Scientist: The target is a DUF985 domain-containing protein.

Target sequence: MQAISGDLGAREVIRLLNMAPHPEGGHYVETFRASAPKGQRPASTLIHFLLQADEVSAWHRVDADEIWLWQAGGPLVLTTATPEGTAPRAVTLGPDLRSGQSLQGIVLAHHWQAAETLGAWTLLSCVVAPGFDFAGFELAPENWRPKA

Starting minibinder sequence: MSEEESLEKLLELQERFVRGDVDEDVLEEIEEKVEEMIADPTISKHSYMVLLYLKMFLDDVEKGYFTPKSIKKLIRFFIKKVKELIRMVRRRR

Backbone model:
Amino acid sequence: MQAISGDLGAREVIRLLNMAPHPEGGHYVETFRASAPKGQRPASTLIHFLLQADEVSAWHRVDADEIWLWQAGGPLVLTTATPEGTAPRAVTLGPDLRSGQSLQGIVLAHHWQAAETLGAWTLLSCVVAPGFDFAGFELAPENWRPKA
Amino acid sequence: MSEEESLEKLLELQERFVRGDVDEDVLEEIEEKVEEMIADPTISKHSYMVLLYLKMFLDDVEKGYFTPKSIKKLIRFFIKKVKELIRMVRRRR
Repeated sequence: MQAISGDLGAREVIRLLNMAPHPEGGHYVETFRASAPKGQRPASTLIHFLLQADEVSAWHRVDADEIWLWQAGGPLVLTTATPEGTAPRAVTLGPDLRSGQSLQGIVLAHHWQAAETLGAWTLLSCVVAPGFDFAGFELAPENWRPKA
Repeated sequence: MSEEESLEKLLELQERFVRGDVDEDVLEEIEEKVEEMIADPTISKHSYMVLLYLKMFLDDVEKGYFTPKSIKKLIRFFIKKVKELIRMVRRRR
């Protein structure tokens, strides 16, 4: 029996979970899609998402709420901003509750989001509700950053 | 083939797909061109990211999540994105 632990490398986790590159950065695999009539948006979608030290999750937004759930590895900084691209706020996702880390992070629909790990890698589960829609996704322009 | 020429070929295939009856052979040509470009280390990061989204969409089409009408709608959305990429590549020169 193997558990997800610090002695597993990112490459092995990616292989074991059968993950693929994600356009925003990192690796993903969809593990759940709520049942829906063909052509209709599912009520929710769920992925595993892995981010390595040399990667970032680039600034992007989706037209649905997104829930980030820390699972394994190092802590991860999740940064969000208003739909207008202002008031950036950060939360560190991770298991060290004594240091103020949180096990979950919420990104409201249309809010900008970005992430980077503070360790060698971080594994998360990410829920999007209503489920991910390609037309509802927006990647920020290169070098774009929110304004304070 | 240059990044610009590859994007223009992809656009041609996408436009052919949306103008005709739904044709799985044309959709397969689109997927093959996307996979070829994703594997090319010389394309820009912006193009790579857009093409990965298109690849994710095409994989989901094979899983049966979309009607023919919704496939065309999303290919039209990606046509707009590919046109933006072409303009970016042209301005860089």

Colleague: All structures and binding changes here are computed predictions, not measurements.

Scientist: Is the G64W variant a stronger binder than the starting design?

Colleague: No, it is predicted to be far weaker. Gly64 sits in a binder loop and just grazes the target's Lys38. With tryptophan there, the binder can't be placed reliably on the target. The loop may have trouble accommodating such a large ring.

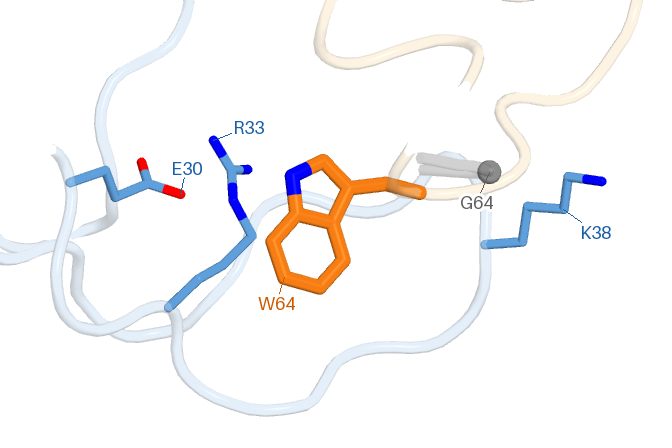
G64W laid onto the earlier design's pose, with the old residue gray, the new one orange, and target Glu30, Arg33 and Lys38 blue. The close-ups each come from a single predicted structure, whose polar contacts are dashed; the description keeps to bonds found in a majority of the models.

Scientist: In which direction does M56A push binding?

Colleague: Sharply downward, in the prediction. Met56, on the binder's third helix, lies against the target's Pro23, Tyr28 and Phe134, while the alanine variant has no dependable bound arrangement. Methionine's long, flexible side chain can mold itself to those rings, and a lone methyl group probably leaves a gap.

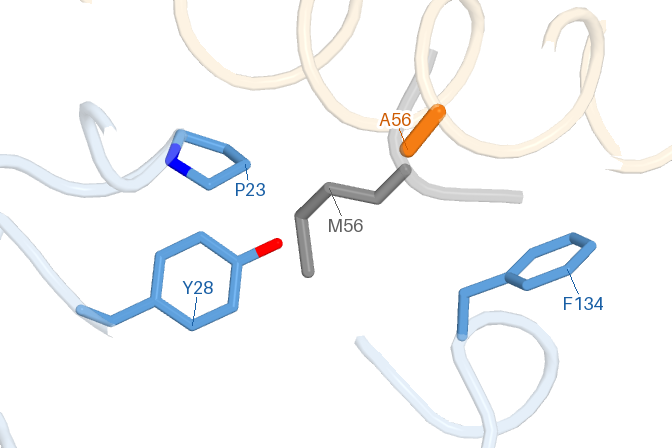
M56A with target Pro23, Tyr28 and Phe134.

Scientist: What happens to binding if we go with G64Y?

Colleague: Predicted binding gets much weaker. Glycine's faint contact with the target's Lys38 again gives way to an uncertain complex, so there are no new contacts to interpret. As with tryptophan, aromatic bulk seems to suit this loop position poorly.

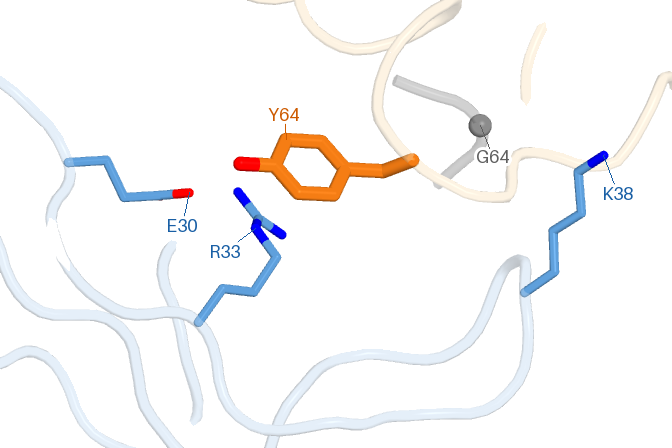
G64Y laid onto the earlier design's pose, with target Glu30, Arg33 and Lys38.

Scientist: Would the binder bind better or worse after M49Q?

Colleague: Much better, according to the prediction. Met49, on the binder's third helix, rests against the target's Pro23, Glu24 and Leu139. Glutamine keeps the Leu139 contact and hydrogen-bonds to the backbone of Pro23. It has similar reach but ends in an amide, which plausibly anchors the helix more precisely. Elsewhere, binder Tyr53 gains a hydrogen bond to the backbone of target Phe134, while binder Phe78 loses touch with that residue. This becomes the best design so far, and M49Q carries forward.

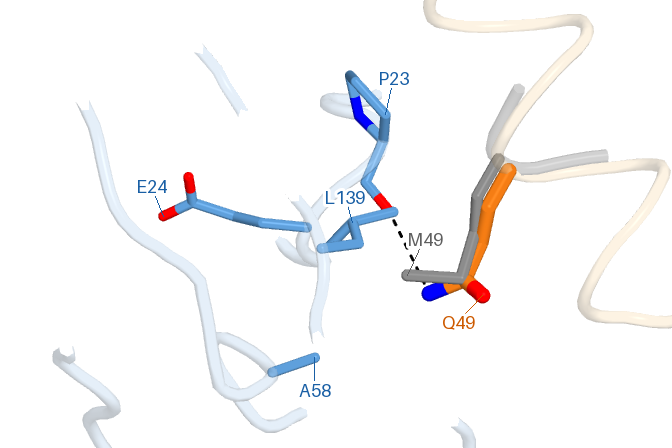
M49Q with target Pro23, Glu24, Ala58 and Leu139.

Scientist: Is the S70L variant a stronger binder than the best design so far?

Colleague: No, it is predicted to be equivalent. Ser70, on the binder's fourth helix, only brushes the target's Gly39, and leucine makes fuller contact. Glycine offers little surface to bury, which may be why that adds so little. Serine stays.

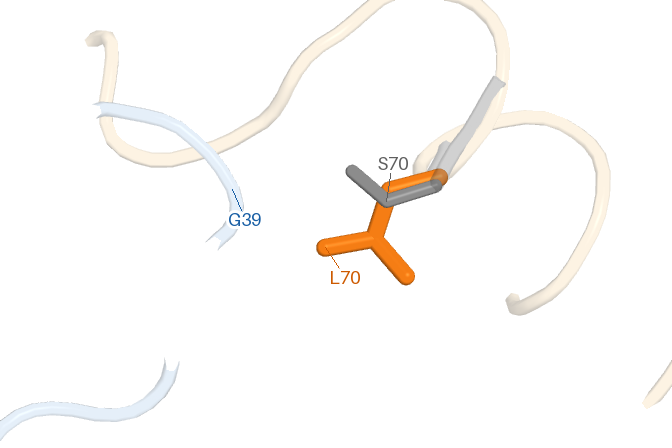
S70L with target Gly39.

Scientist: In which direction does F66W push binding?

Colleague: Nowhere; computed binding stays about where it is. Phe66, in the binder's loop, leans on the target's Phe134, and so does tryptophan. Binder Leu74 also reaches Phe134, while binder Lys63 comes near the similarly charged target Arg33. Either aromatic side chain appears to serve, and phenylalanine is retained.

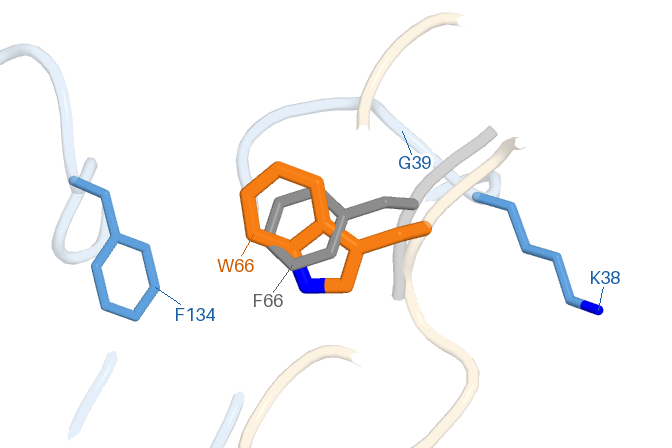
F66W with target Lys38, Gly39 and Phe134.

Scientist: What happens if we go with T67W?

Colleague: Binding is expected to get much weaker. Thr67, in the same binder loop, sits against the target's Lys38, and tryptophan does too. The contacts don't explain the drop.

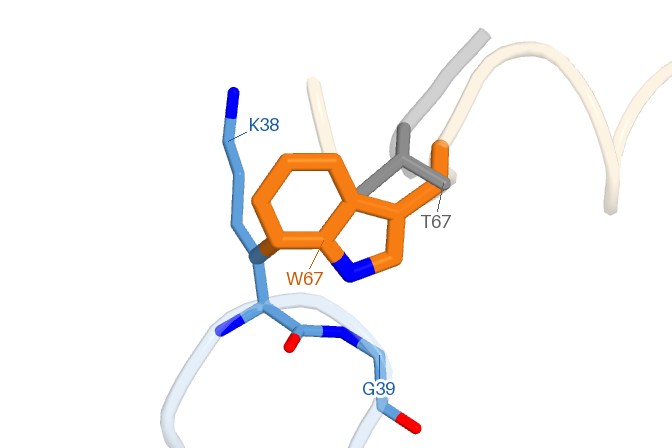
T67W with target Lys38 and Gly39.

Scientist: Would the binder bind better or worse after Q49Y?

Colleague: Far worse, as modelled. Tyrosine touches the target's Pro23 and Leu139 but lacks glutamine's hydrogen bond to the Pro23 backbone. Methionine also touches both without that bond, and also falls well short of glutamine. That suggests a well-placed donor matters more here than nonpolar surface, and Gln49 stays.

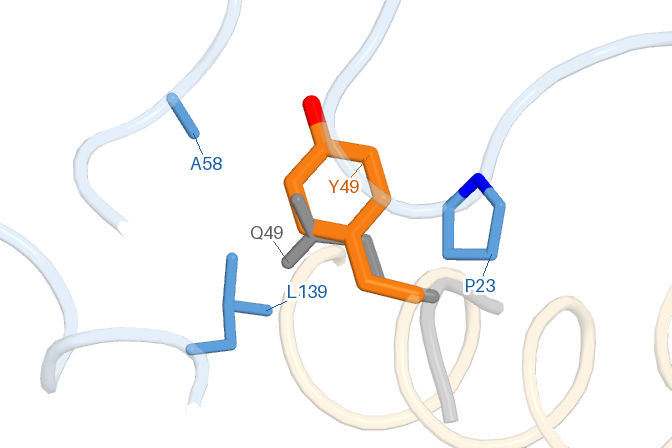
Q49Y with target Pro23, Ala58 and Leu139.

Scientist: Is the F66S variant stronger than the best design so far?

Colleague: No, its predicted binding is far weaker. Phenylalanine reaches the target's Phe134, whereas the small, polar serine makes no lasting contact. Binder Tyr53 also loses its contact with target Phe132 and its hydrogen bond to Phe134, and binder Asp60 loses its salt bridge to target Arg33. New contacts, from Tyr53 to target Phe137 and Leu139 and from binder His46 to target Glu142, apparently don't compensate. Since tryptophan is tolerated, a large nonpolar side chain here probably helps hold the wider interface in position.

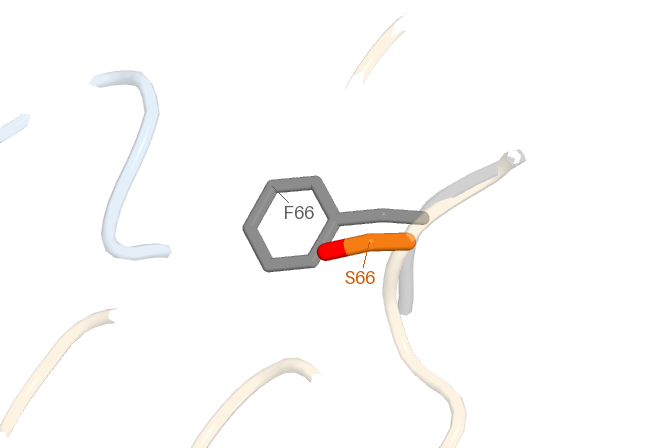
F66S, with the old binder laid onto the new pose and no target residue near enough to draw.

Scientist: In which direction does Y53L push binding?

Colleague: Upward, in the prediction. Tyr53, on the binder's third helix, nestles among the target's Pro23, Phe132, Phe134 and Phe137. Leucine keeps these neighbors but gives up the hydrogen bond to the Phe134 backbone. The contacts alone don't explain the gain, though a compact, wholly nonpolar side chain may fit among the rings more comfortably. The best design so far now carries M49Q/Y53L.

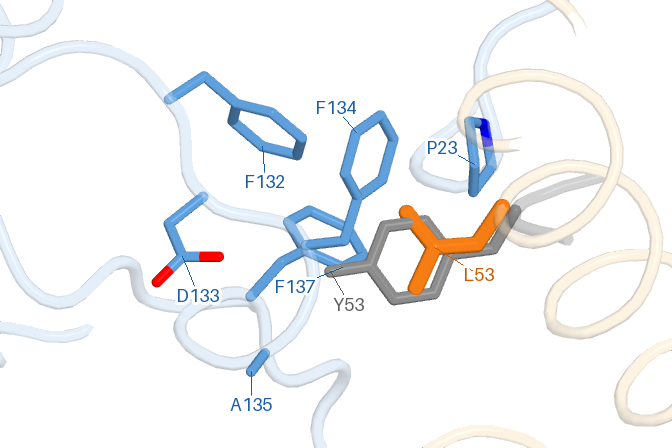
Y53L with target Pro23, Phe132, Asp133, Phe134, Ala135 and Phe137.

Scientist: What happens to binding with F77Q?

Colleague: It is predicted to weaken. Phe77, on the binder's fourth helix, covers the target's Phe134 and Ala135, while glutamine only skims Ala135. Binder Met56 picks up target Phe132, but a polar amide is probably a poor replacement for a ring on this hydrophobic surface.

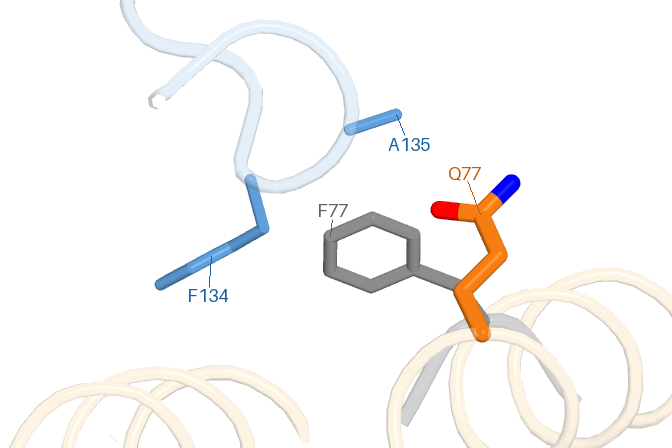
F77Q with target Phe134 and Ala135.

Scientist: Would the binder bind better or worse after G64Q?

Colleague: Neither; it is expected to be similar. Glutamine turns glycine's glancing contact with the target's Lys38 into a hydrogen bond, perhaps worth little because water competes for lysine. Glycine stays, but it seems not to be essential, which points to bulky rings as the difficulty at this position.

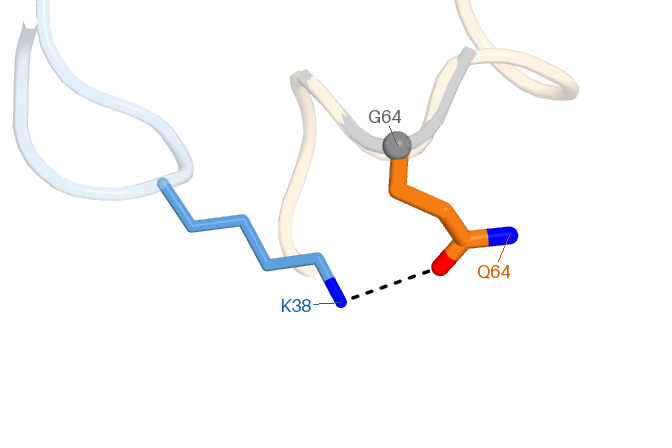
G64Q with target Lys38.

Scientist: Is the V89A variant a stronger binder than the best design so far?

Colleague: No, the two are modelled as equivalent. At this spot on the binder's fourth helix, neither valine nor alanine keeps in touch with the target. Binder Met56 gains a contact with target Phe132 without evident benefit, and valine remains.

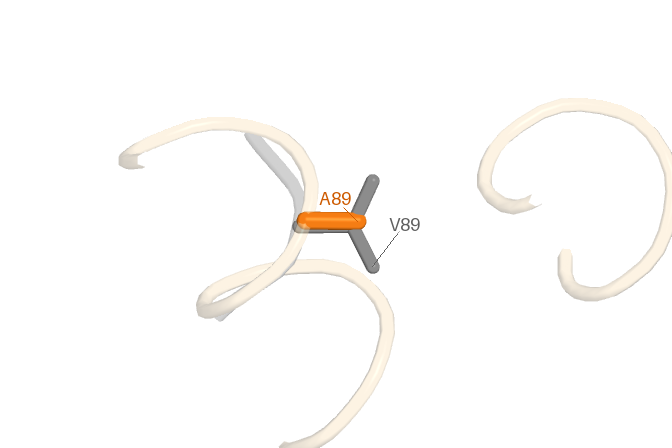
V89A, with no target residue near enough to draw.

Scientist: In which direction does L53A push binding?

Colleague: Steeply downward, as computed. Alanine still touches the target's Pro23 but loses leucine's contacts with Phe132, Phe134 and Phe137. Binder Phe66 also parts from Phe134. So smaller isn't simply better here: the side chain apparently has to reach the aromatic cluster, as leucine and tyrosine both do.

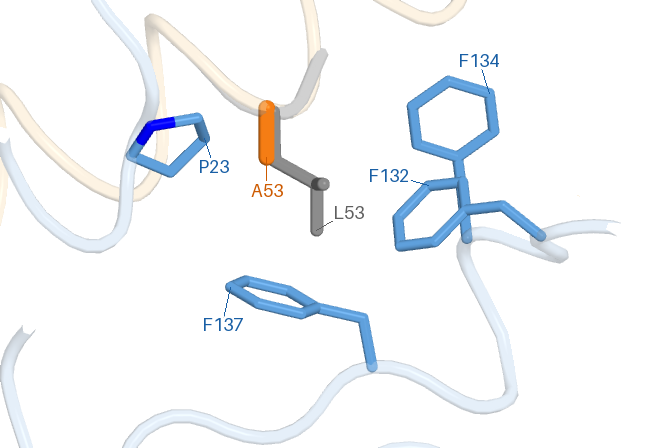
L53A with target Pro23, Phe132, Phe134 and Phe137.

Scientist: What happens to binding if we go with T67D?

Colleague: Nothing really; the prediction is roughly unchanged. Threonine rests on the target's Lys38, whereas aspartate only grazes Lys38 and Gly39. Despite the opposite charges, no salt bridge appears. Close contact with this lysine seems dispensable, and the substitution isn't kept.

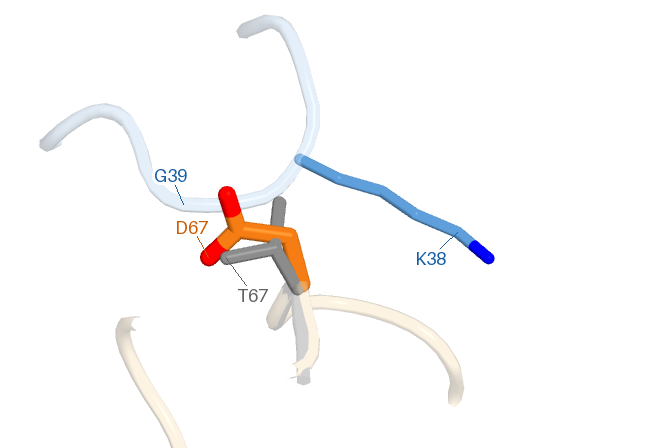
T67D with target Lys38 and Gly39.

Scientist: Would the binder bind better or worse after T67Y?

Colleague: Much worse, by the prediction. Tyrosine keeps threonine's contact with the target's Lys38, but the backbone hydrogen bond between binder Tyr65 and target Gly39 disappears. With aspartate tolerated and both aromatics disfavored, bulk may disturb how the loop sits. The lost bond can't be the whole explanation, since T67W fares badly without that loss.

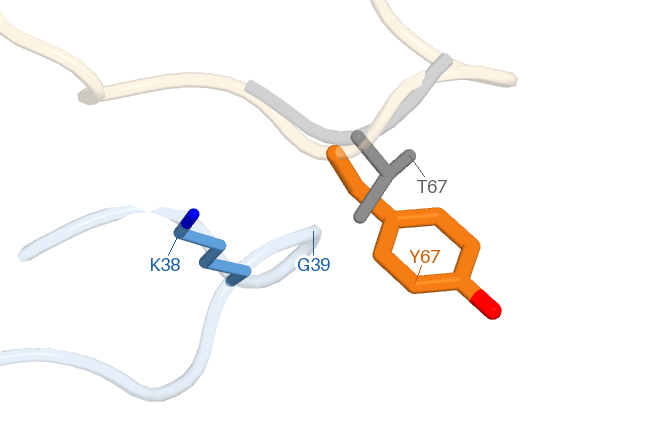
T67Y with target Lys38 and Gly39.

Scientist: Is the Y65E variant stronger than the best design so far?

Colleague: No, it is predicted to bind more weakly. Tyr65, in the binder's loop, lies against the target's Arg33 and makes that backbone bond to Gly39. Glutamate still touches Arg33, but forms no salt bridge, and the bond is lost. Elsewhere, binder Met56 gains target Phe132, and binder Asp60 is no longer close to the like-charged target Glu30. Neither seems to compensate. The tyrosine ring may help position the loop's backbone.

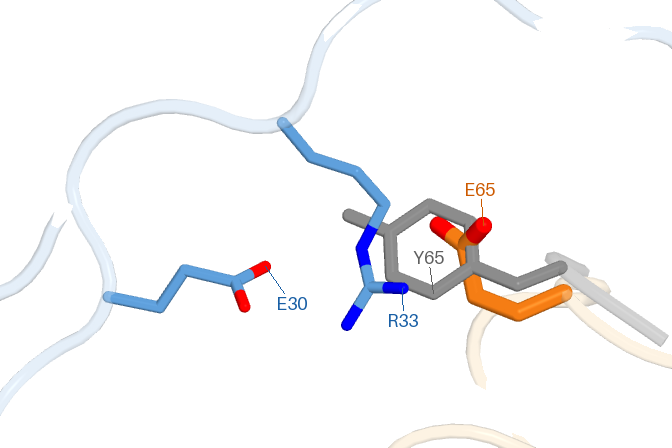
Y65E with target Glu30 and Arg33.

Scientist: In which direction does L54F push binding?

Colleague: Nowhere; predicted binding stays about the same. Leu54 is on the binder's third helix, but neither it nor phenylalanine consistently meets the target. The contact between binder Met56 and target Phe132 appears again, and the substitution isn't carried forward.

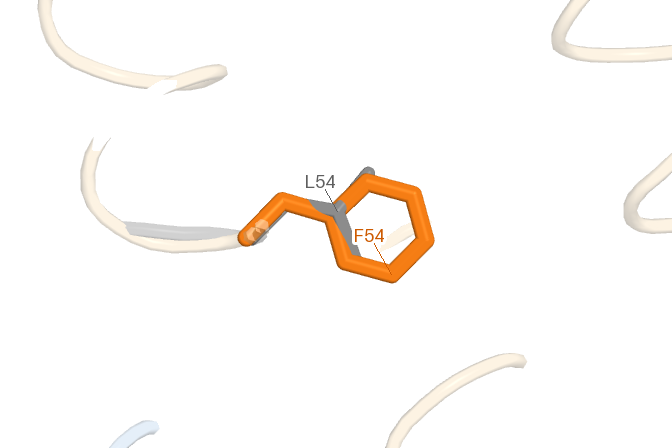
L54F, with no target residue near enough to draw.

Scientist: Which design is best overall?

Colleague: The one with M49Q/Y53L. It is predicted to bind far better than the starting design, and its interface is modelled with confidence.

Its sequence is: MSEEESLEKLLELQERFVRGDVDEDVLEEIEEKVEEMIADPTISKHSYQVLLLLKMFLDDVEKGYFTPKSIKKLIRFFIKKVKELIRMVRRRR

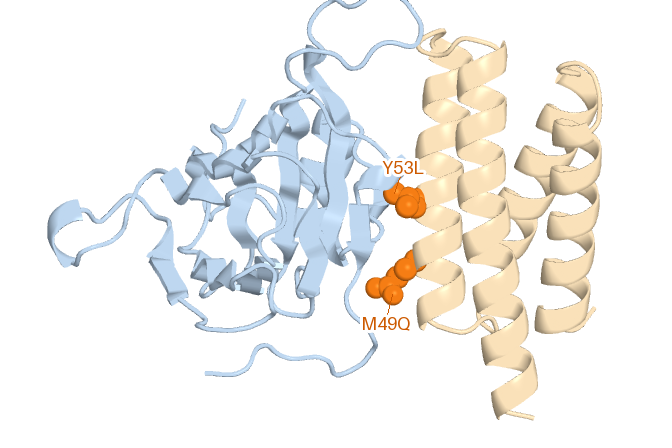
The whole final complex, with the target pale blue, the binder pale orange, and the side chains changed by M49Q/Y53L as orange spheres.

Scientist: What does this target want from a binder?

Colleague: The predictions favor hydrophobic cover for the target's Pro23, Tyr28, Phe132, Phe137 and especially Phe134. On the binder, that means leucine at 53, a long nonpolar side chain such as methionine at 56, and aromatic rings at 66 and 77. Binder Leu52, Phe57, Leu74 and Phe78 extend the nonpolar face, and Asp60 forms a salt bridge with target Arg33, though no substitution tests those positions.

They also favor hydrogen bonds to the target's backbone: from binder Gln49 to Pro23, and from the backbone of binder Tyr65 to Gly39. Extra contact with target Lys38 or Gly39 from binder positions 64 and 70 brings no predicted gain, nor do the substitutions away from the interface.

The changes they disfavor on the binder are alanine at 53 or 56, polar replacements for the rings at 65, 66 and 77, giving up the amide at 49, and bulky aromatics at loop positions 64 and 67.